# Fitting a helical minibinder to the surface of QueE

A protein surface that mixes charged side chains, exposed backbone and scattered nonpolar groups poses an awkward chemical problem. A binder has to cover the nonpolar groups while compensating every polar group that it takes away from water. Here that surface belonged to 7-carboxy-7-deazaguanine synthase (QueE) from Hyperthermus butylicus, and the binder was a helical protein of 108 residues.

Target sequence: MSRSARRKTSALNTVLRVVEVFASIQGEGPFTGTYSVFVRLAGCNLRCPFCDTRYAWSLEAGKPLGVEELVEEIARYEPSLVVITGGEPLLQRHPLNSLVEGLESLGLRVQLETNGILPAPARDEQLWRVYHVVSPKDVPVRVPGAKLHPSWVDYARATGRAWFKFLVANEQHVREVAEYVAKLGIPRSRVYIMPLTPEKLDMKELLELHSRIASLAVKWRLNFSPRLHLLVQLP

Starting binder: GSLEELFEEFLEITYEMLEHIYKAMEAAKRGDEETAKKHIEEALKLSEKLLEIARKAGSPELEKLARHLHETIKEMKEAFEKGDFERAIELMFEIIETVFEIIDIIES

All structures and binding outcomes were computed, and none was measured. Each variant was made from the running best, initially the starting binder, which had no reliably predicted placement on QueE. Residues belong to the binder unless labelled as the target's.

## The faces of helices 1 and 4

The I96V and F100M variant was predicted to engage the target as poorly as the starting binder did. Trimming these two nonpolar side chains on helix 4 left the placement unresolved, and neither substitution was kept.

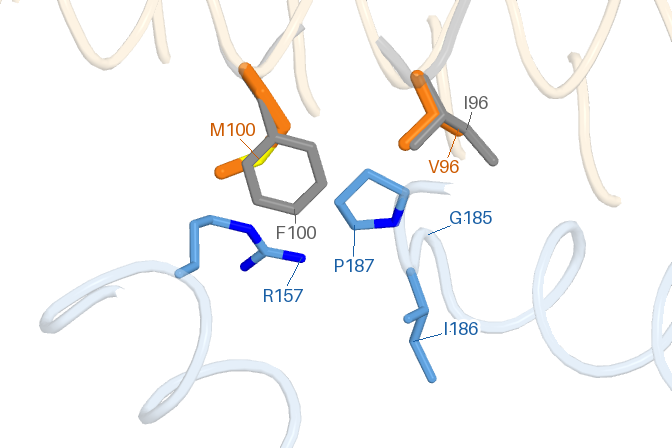
I96V and F100M near target R157, I186 and P187, with the old binder overlaid on the new pose, old side chains gray, new ones orange and target residues blue. The close-ups each come from a single predicted structure, whose polar contacts are dashed; the text goes by what most predictions agree on, which may be fewer bonds.

For E26D, K29E and F93W together, predicted binding stayed just as poor. A more acidic helix 1 and a larger aromatic ring on helix 4 gave no dependable complex, so the starting binder remained.

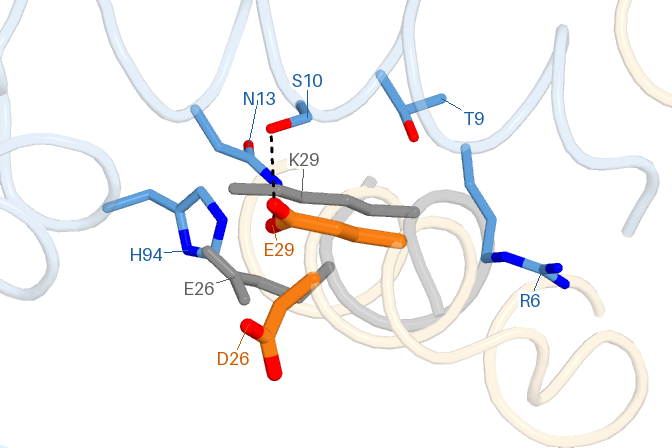
E26D and K29E, overlaid on the new pose near target R6, T9, N13 and H94.

When M25L and F93W were introduced, modelled binding improved greatly. A definite pose emerged, with L25 against target H94 and W93 against target V15, R17 and Q92. A broad indole ring plausibly suited this mixture of aliphatic and flat polar groups, although it had not sufficed alongside E26D and K29E. This pair became the running best.

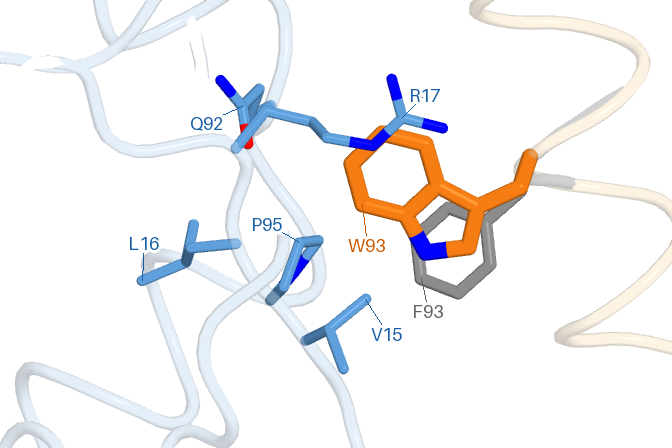
F93W, overlaid on the new pose beside target V15, R17, Q92 and P95.

Introducing L25M and F100W sharply lowered predicted binding. F100 had rested against target G43, C44, L59 and L91, but the variant could no longer be placed reliably. Tryptophan may have been too bulky there, though its effect was not separated from that of L25M.

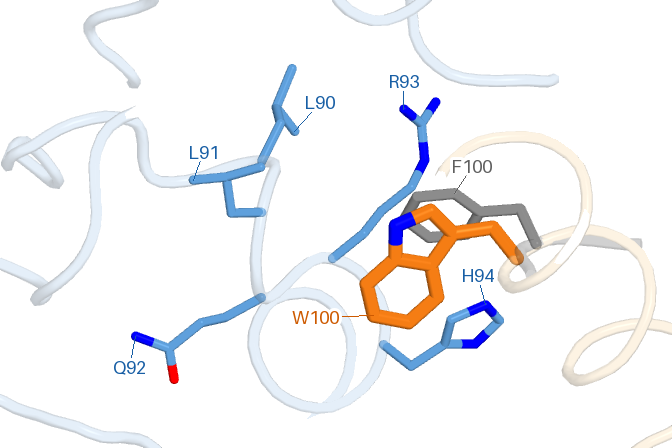
F100W, overlaid on the new pose near target L91, Q92, R93 and H94.

With L25M and D104W, the modelled complex seemed far more loosely bound. D104 had formed a salt bridge with target R47, which a neutral indole cannot reproduce. That loss may explain why the pose again became uncertain.

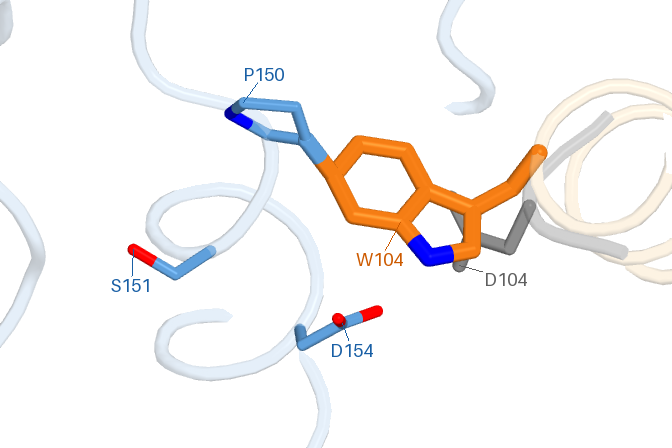
D104W, overlaid on the new pose near target P150, S151 and D154.

The L11Y and L25M variant was predicted to engage the target much less strongly than the running best did. Yet M25 still met target H94, position 11 had no persistent contact before or after, and E107 gained contact with target R47. The contacts did not explain the decline.

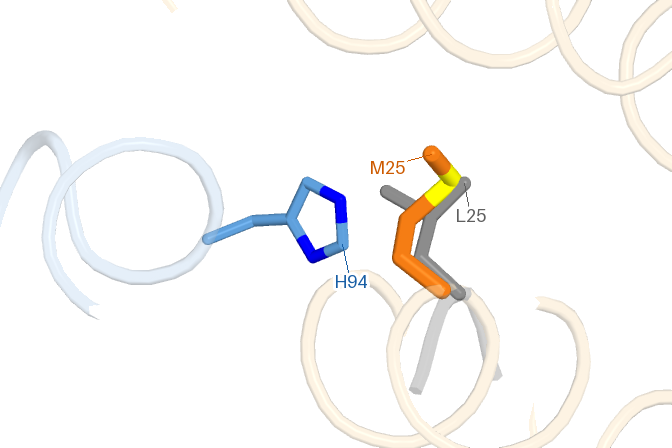
L25M beside target H94.

## The patch around target C44 and L59

For L25M with F100L, computed binding improved slightly. Leucine retained contact with target C44 and L59 but gave up target G43 and L91, while Y22 picked up that same L91. M25 stayed against target H94. The smaller side chain at position 100 may have let the helices settle differently, and both substitutions were carried forward.

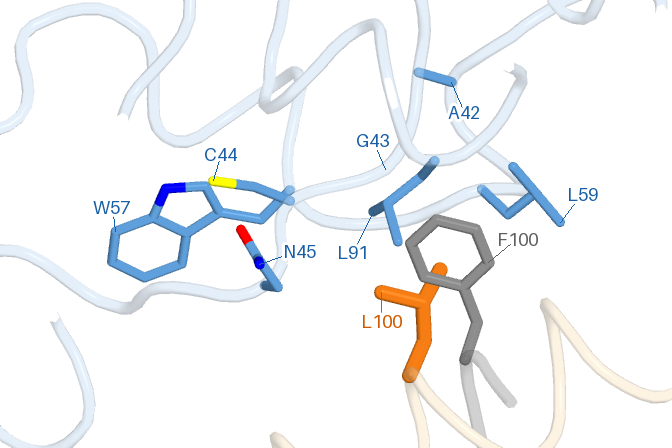
F100L among target G43, C44, W57, L59 and L91.

When I89A, E90D and L100F were introduced, predicted binding weakened slightly. I89 had lain against target L12 and N13, whereas alanine met only target A11. Position 90 made no lasting contact, and F100 regained target G43 and L91. Lost nonpolar surface at position 89 was one possible cause.

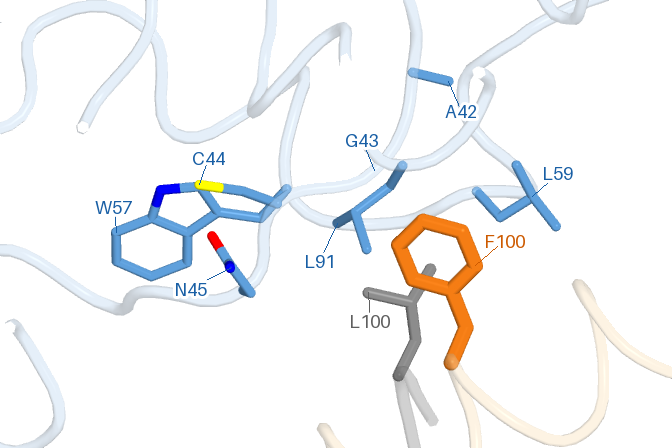
L100F facing target G43, C44, L59 and L91.

Introducing L100F and E107N left modelled binding about the same. Phenylalanine again covered more of the patch, and asparagine lay against target R47 as glutamate had. The wider coverage brought no evident benefit, so the running best stood.

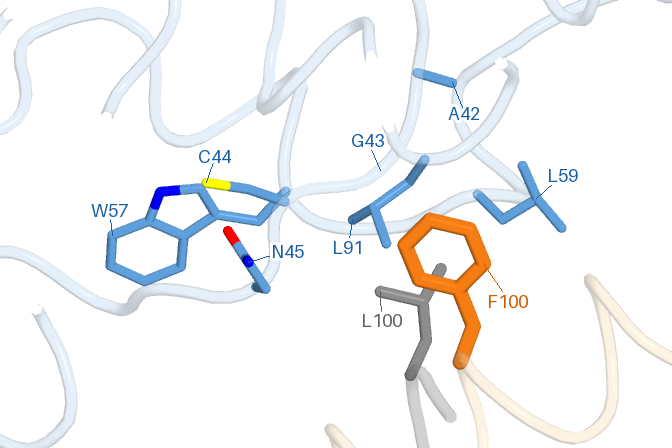
L100F with target C44, W57, L59 and L91 around it.

With E8D, E16D and L100F, the predicted complex seemed about as tightly bound. Neither acidic position touched the target consistently at either length, and F100 made its familiar contacts. Leucine and phenylalanine thus appeared nearly interchangeable, and nothing was adopted.

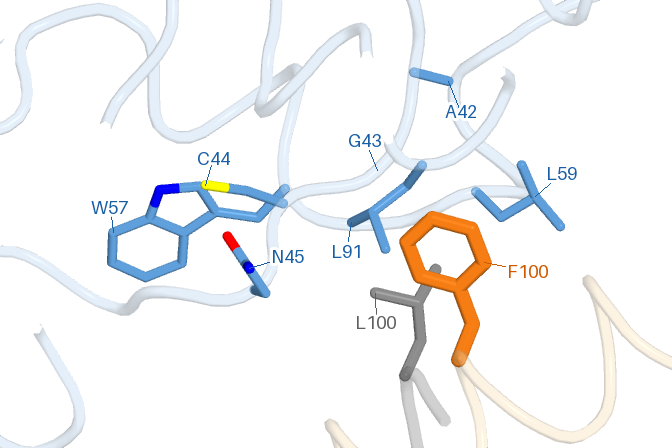
L100F near target A42, G43, C44, N45 and L59.

## The polar edges and the surface between them

The L11Q, E19Y and E26Q variant was computed to engage the target less strongly than the running best did. The binder took a different pose: position 19 left target P119 for target V19, E20 and Y55, and position 26 lost its hydrogen bond to target H94. Position 11 moved from grazing target G145 to grazing target S58 and E60. A polar replacement for L11 may have disturbed the binder's own packing, but no substitution was isolated.

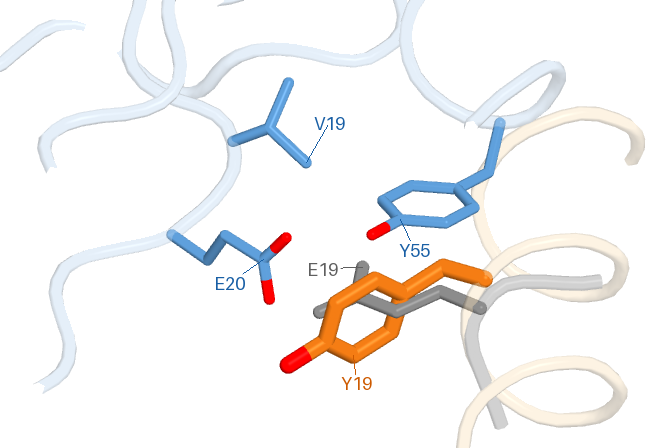
E19Y, overlaid on the new pose beside target V19, E20 and Y55.

For E26Q, E97Q and E107Y together, predicted binding improved. E107 had met only target R47, whereas Y107 lay against target L46, R47 and P144 and hydrogen-bonded to the backbone of that proline. Q26 traded the hydrogen bond to target H94 for faint contact with target D124 and E125, and Q97 only brushed target L59, which E97 had rested against.

Tyrosine offered both a ring for packing and a hydroxyl for exposed backbone, while a neutral Q26 may have eased repulsion from the target's acids. The credit could not be divided, and all three entered the running best.

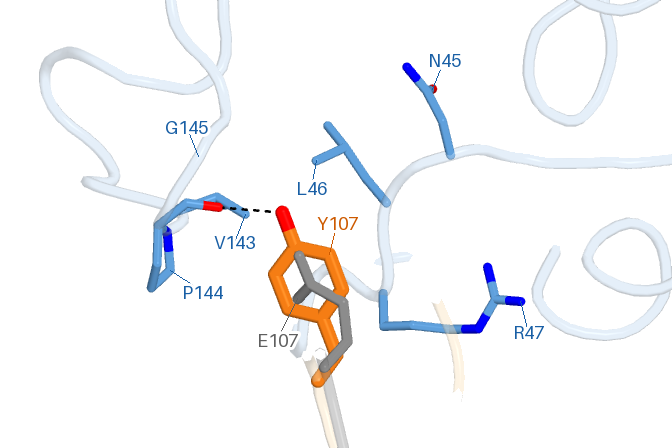
E107Y beside target L46, R47 and P144.

When Q26E, Q97E and L100F were introduced, modelled binding weakened slightly. E26 recovered its hydrogen bond to target H94, E97 formed a salt bridge with target R17, and F100 reached target L91. However, W93, I103 and Y107 lost contact with target L59, R47 and L46, respectively. The new polar pairings, which cost desolvation, apparently did not repay the lost packing.

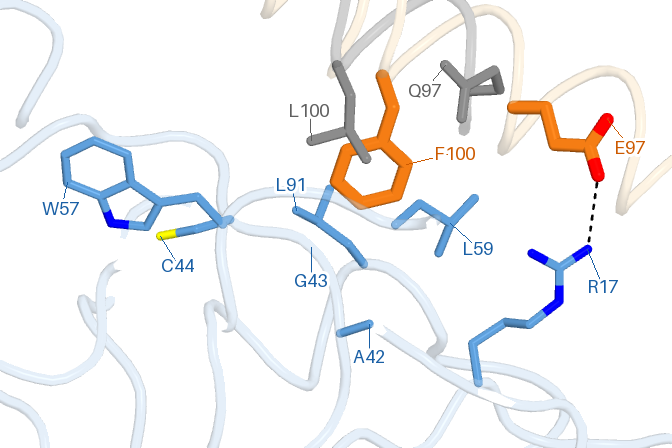
L100F and Q97E near target R17, C44, L59 and L91.

Introducing E19Y, Q97E and E101R left predicted binding essentially intact, and the variant was not kept. Y19 added target R93 to the existing contact with target P119, position 97 still skimmed target L59, and position 101 had no stable target partner. Elsewhere, E12 gained a salt bridge to target K147 as R30 lost one to target D124, so gains and losses may have cancelled.

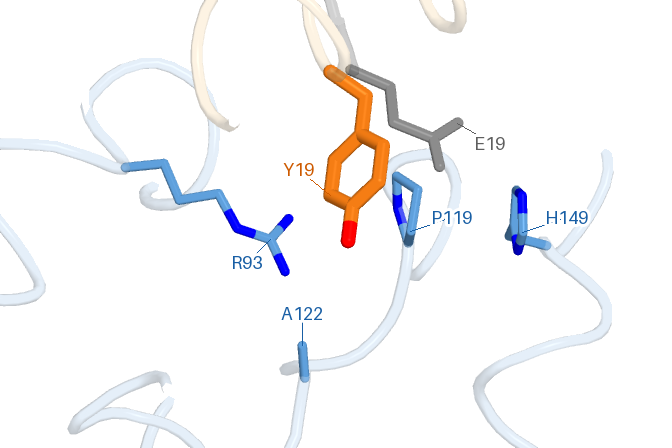
E19Y beside target R93, P119, A122 and H149.

With E19Y and K23R, the modelled complex seemed about as tightly bound as the running best, which was retained. Y19 again spanned target R93 and P119, and R23 formed a salt bridge with target D124 where lysine had lacked a regular partner. Exposed salt bridges often contribute little, because water already stabilizes both charges.

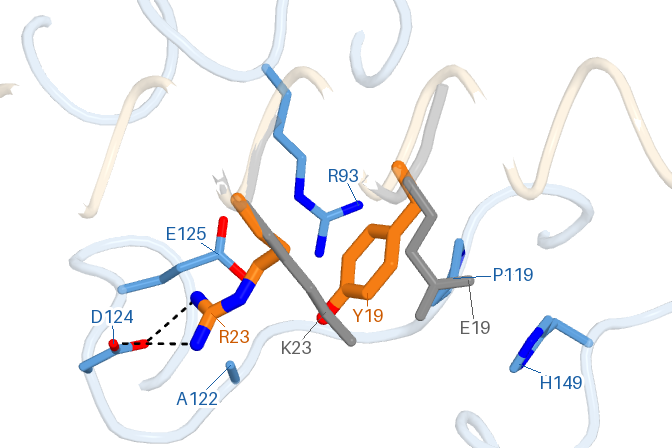
E19Y and K23R near target R93, P119, D124 and E125.

The L11Q, L18I and I96R variant was predicted to engage the target far less strongly. I96 had sat against target L59, L18 had lightly touched target L91 and L118, and L11 had grazed target G145. Afterward no trustworthy pose remained. A charge facing leucine was a plausible cause, though the helix 1 substitutions could also have contributed.

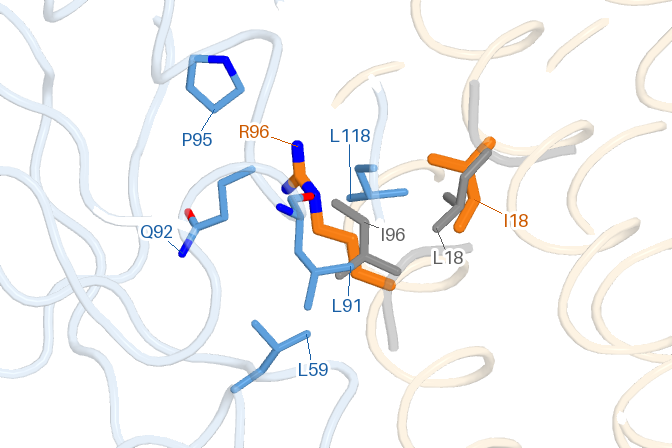
I96R and L18I with target L59, L91, Q92, P95 and L118.

For K23R alone, computed binding held, and the substitution was not adopted. This time arginine, like lysine, made no sustained target contact, suggesting that its earlier salt bridge was not a dependable feature.

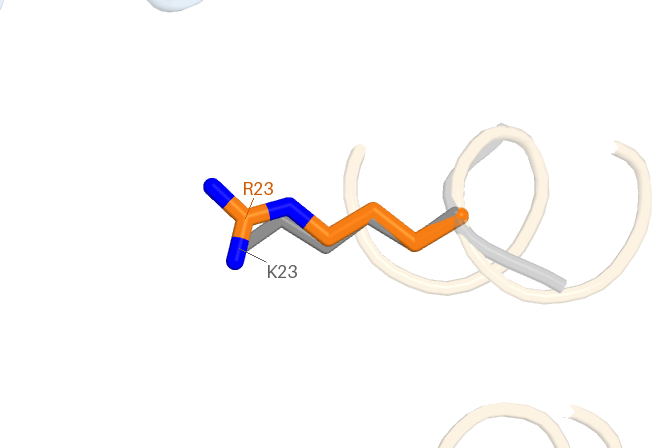
K23R, with no target residue near enough to be drawn.

When E19Y alone was introduced, predicted binding improved slightly. Glutamate had touched target P119, and tyrosine lay against both that proline and target R93, two side chains that pair well with aromatic rings. Nearby, Y22 exchanged a hydrogen bond to the backbone of target L91 for bonds to target N97 and E125, and gained contact with target H94. E19Y was kept, although its small benefit had not shown in earlier combinations.

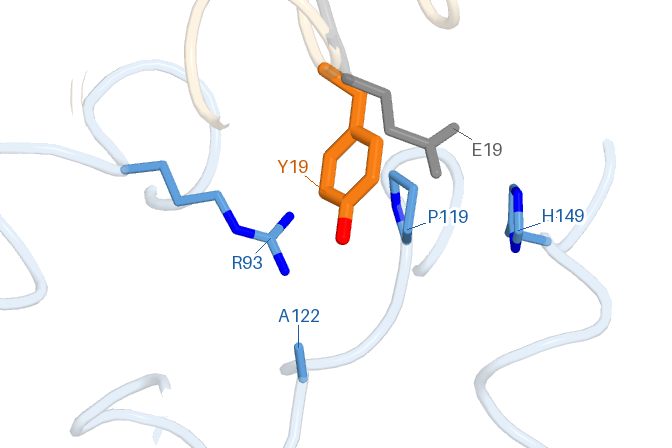
E19Y facing target R93 and P119, with target A122 and H149 nearby.

## The interface as a whole

The overall best design carried E19Y, E26Q, F93W, E97Q, F100L and E107Y. It was predicted to bind far better than the starting binder, through a confidently modelled interface.

Final binder: GSLEELFEEFLEITYEMLYHIYKAMQAAKRGDEETAKKHIEEALKLSEKLLEIARKAGSPELEKLARHLHETIKEMKEAFEKGDFERAIELMWEIIQTVLEIIDIIYS

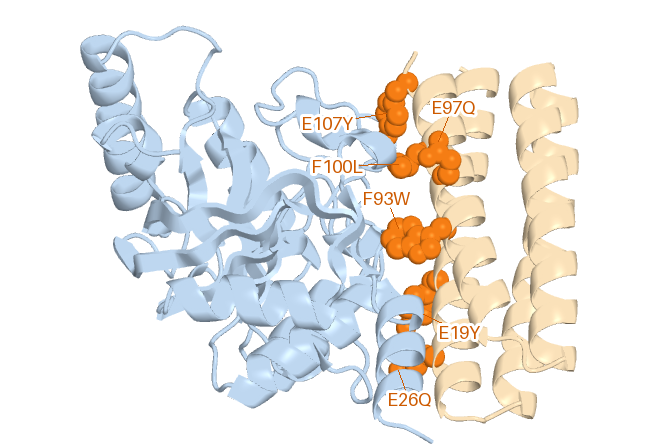
The whole complex, with the target pale blue, the binder pale orange and side chains that differ from the start shown as orange spheres.

The predictions favored a nonpolar stripe on helix 4 flanked by aromatic residues. W93 covered target R17, L59, Q92 and P95, I96 met target L59, and leucine or phenylalanine at position 100 fitted the patch around target C44. I103, the acidic D104 and Y107 surrounded target R47, with the tyrosine also hydrogen-bonding to target backbone.

On helix 1, they favored tyrosines, which can combine packing with hydrogen bonding: Y15 at target N45, I117 and L118, Y19 at target R93 and P119, and Y22 at target H94, N97 and E125. M25 and K29 joined F85 and M92 of helix 4 around target H94, and the neutral Q26 hydrogen-bonded to target D124.

The predictions disfavored variants with tryptophan at position 100 or 104, arginine at 96, or tyrosine or glutamine in place of L11, though each was tested only alongside other substitutions. Extra salt bridges at the edges brought no clear gain, and the better predicted strategy was to lay well-sized nonpolar and aromatic side chains across the site while preserving the charge pair with target R47.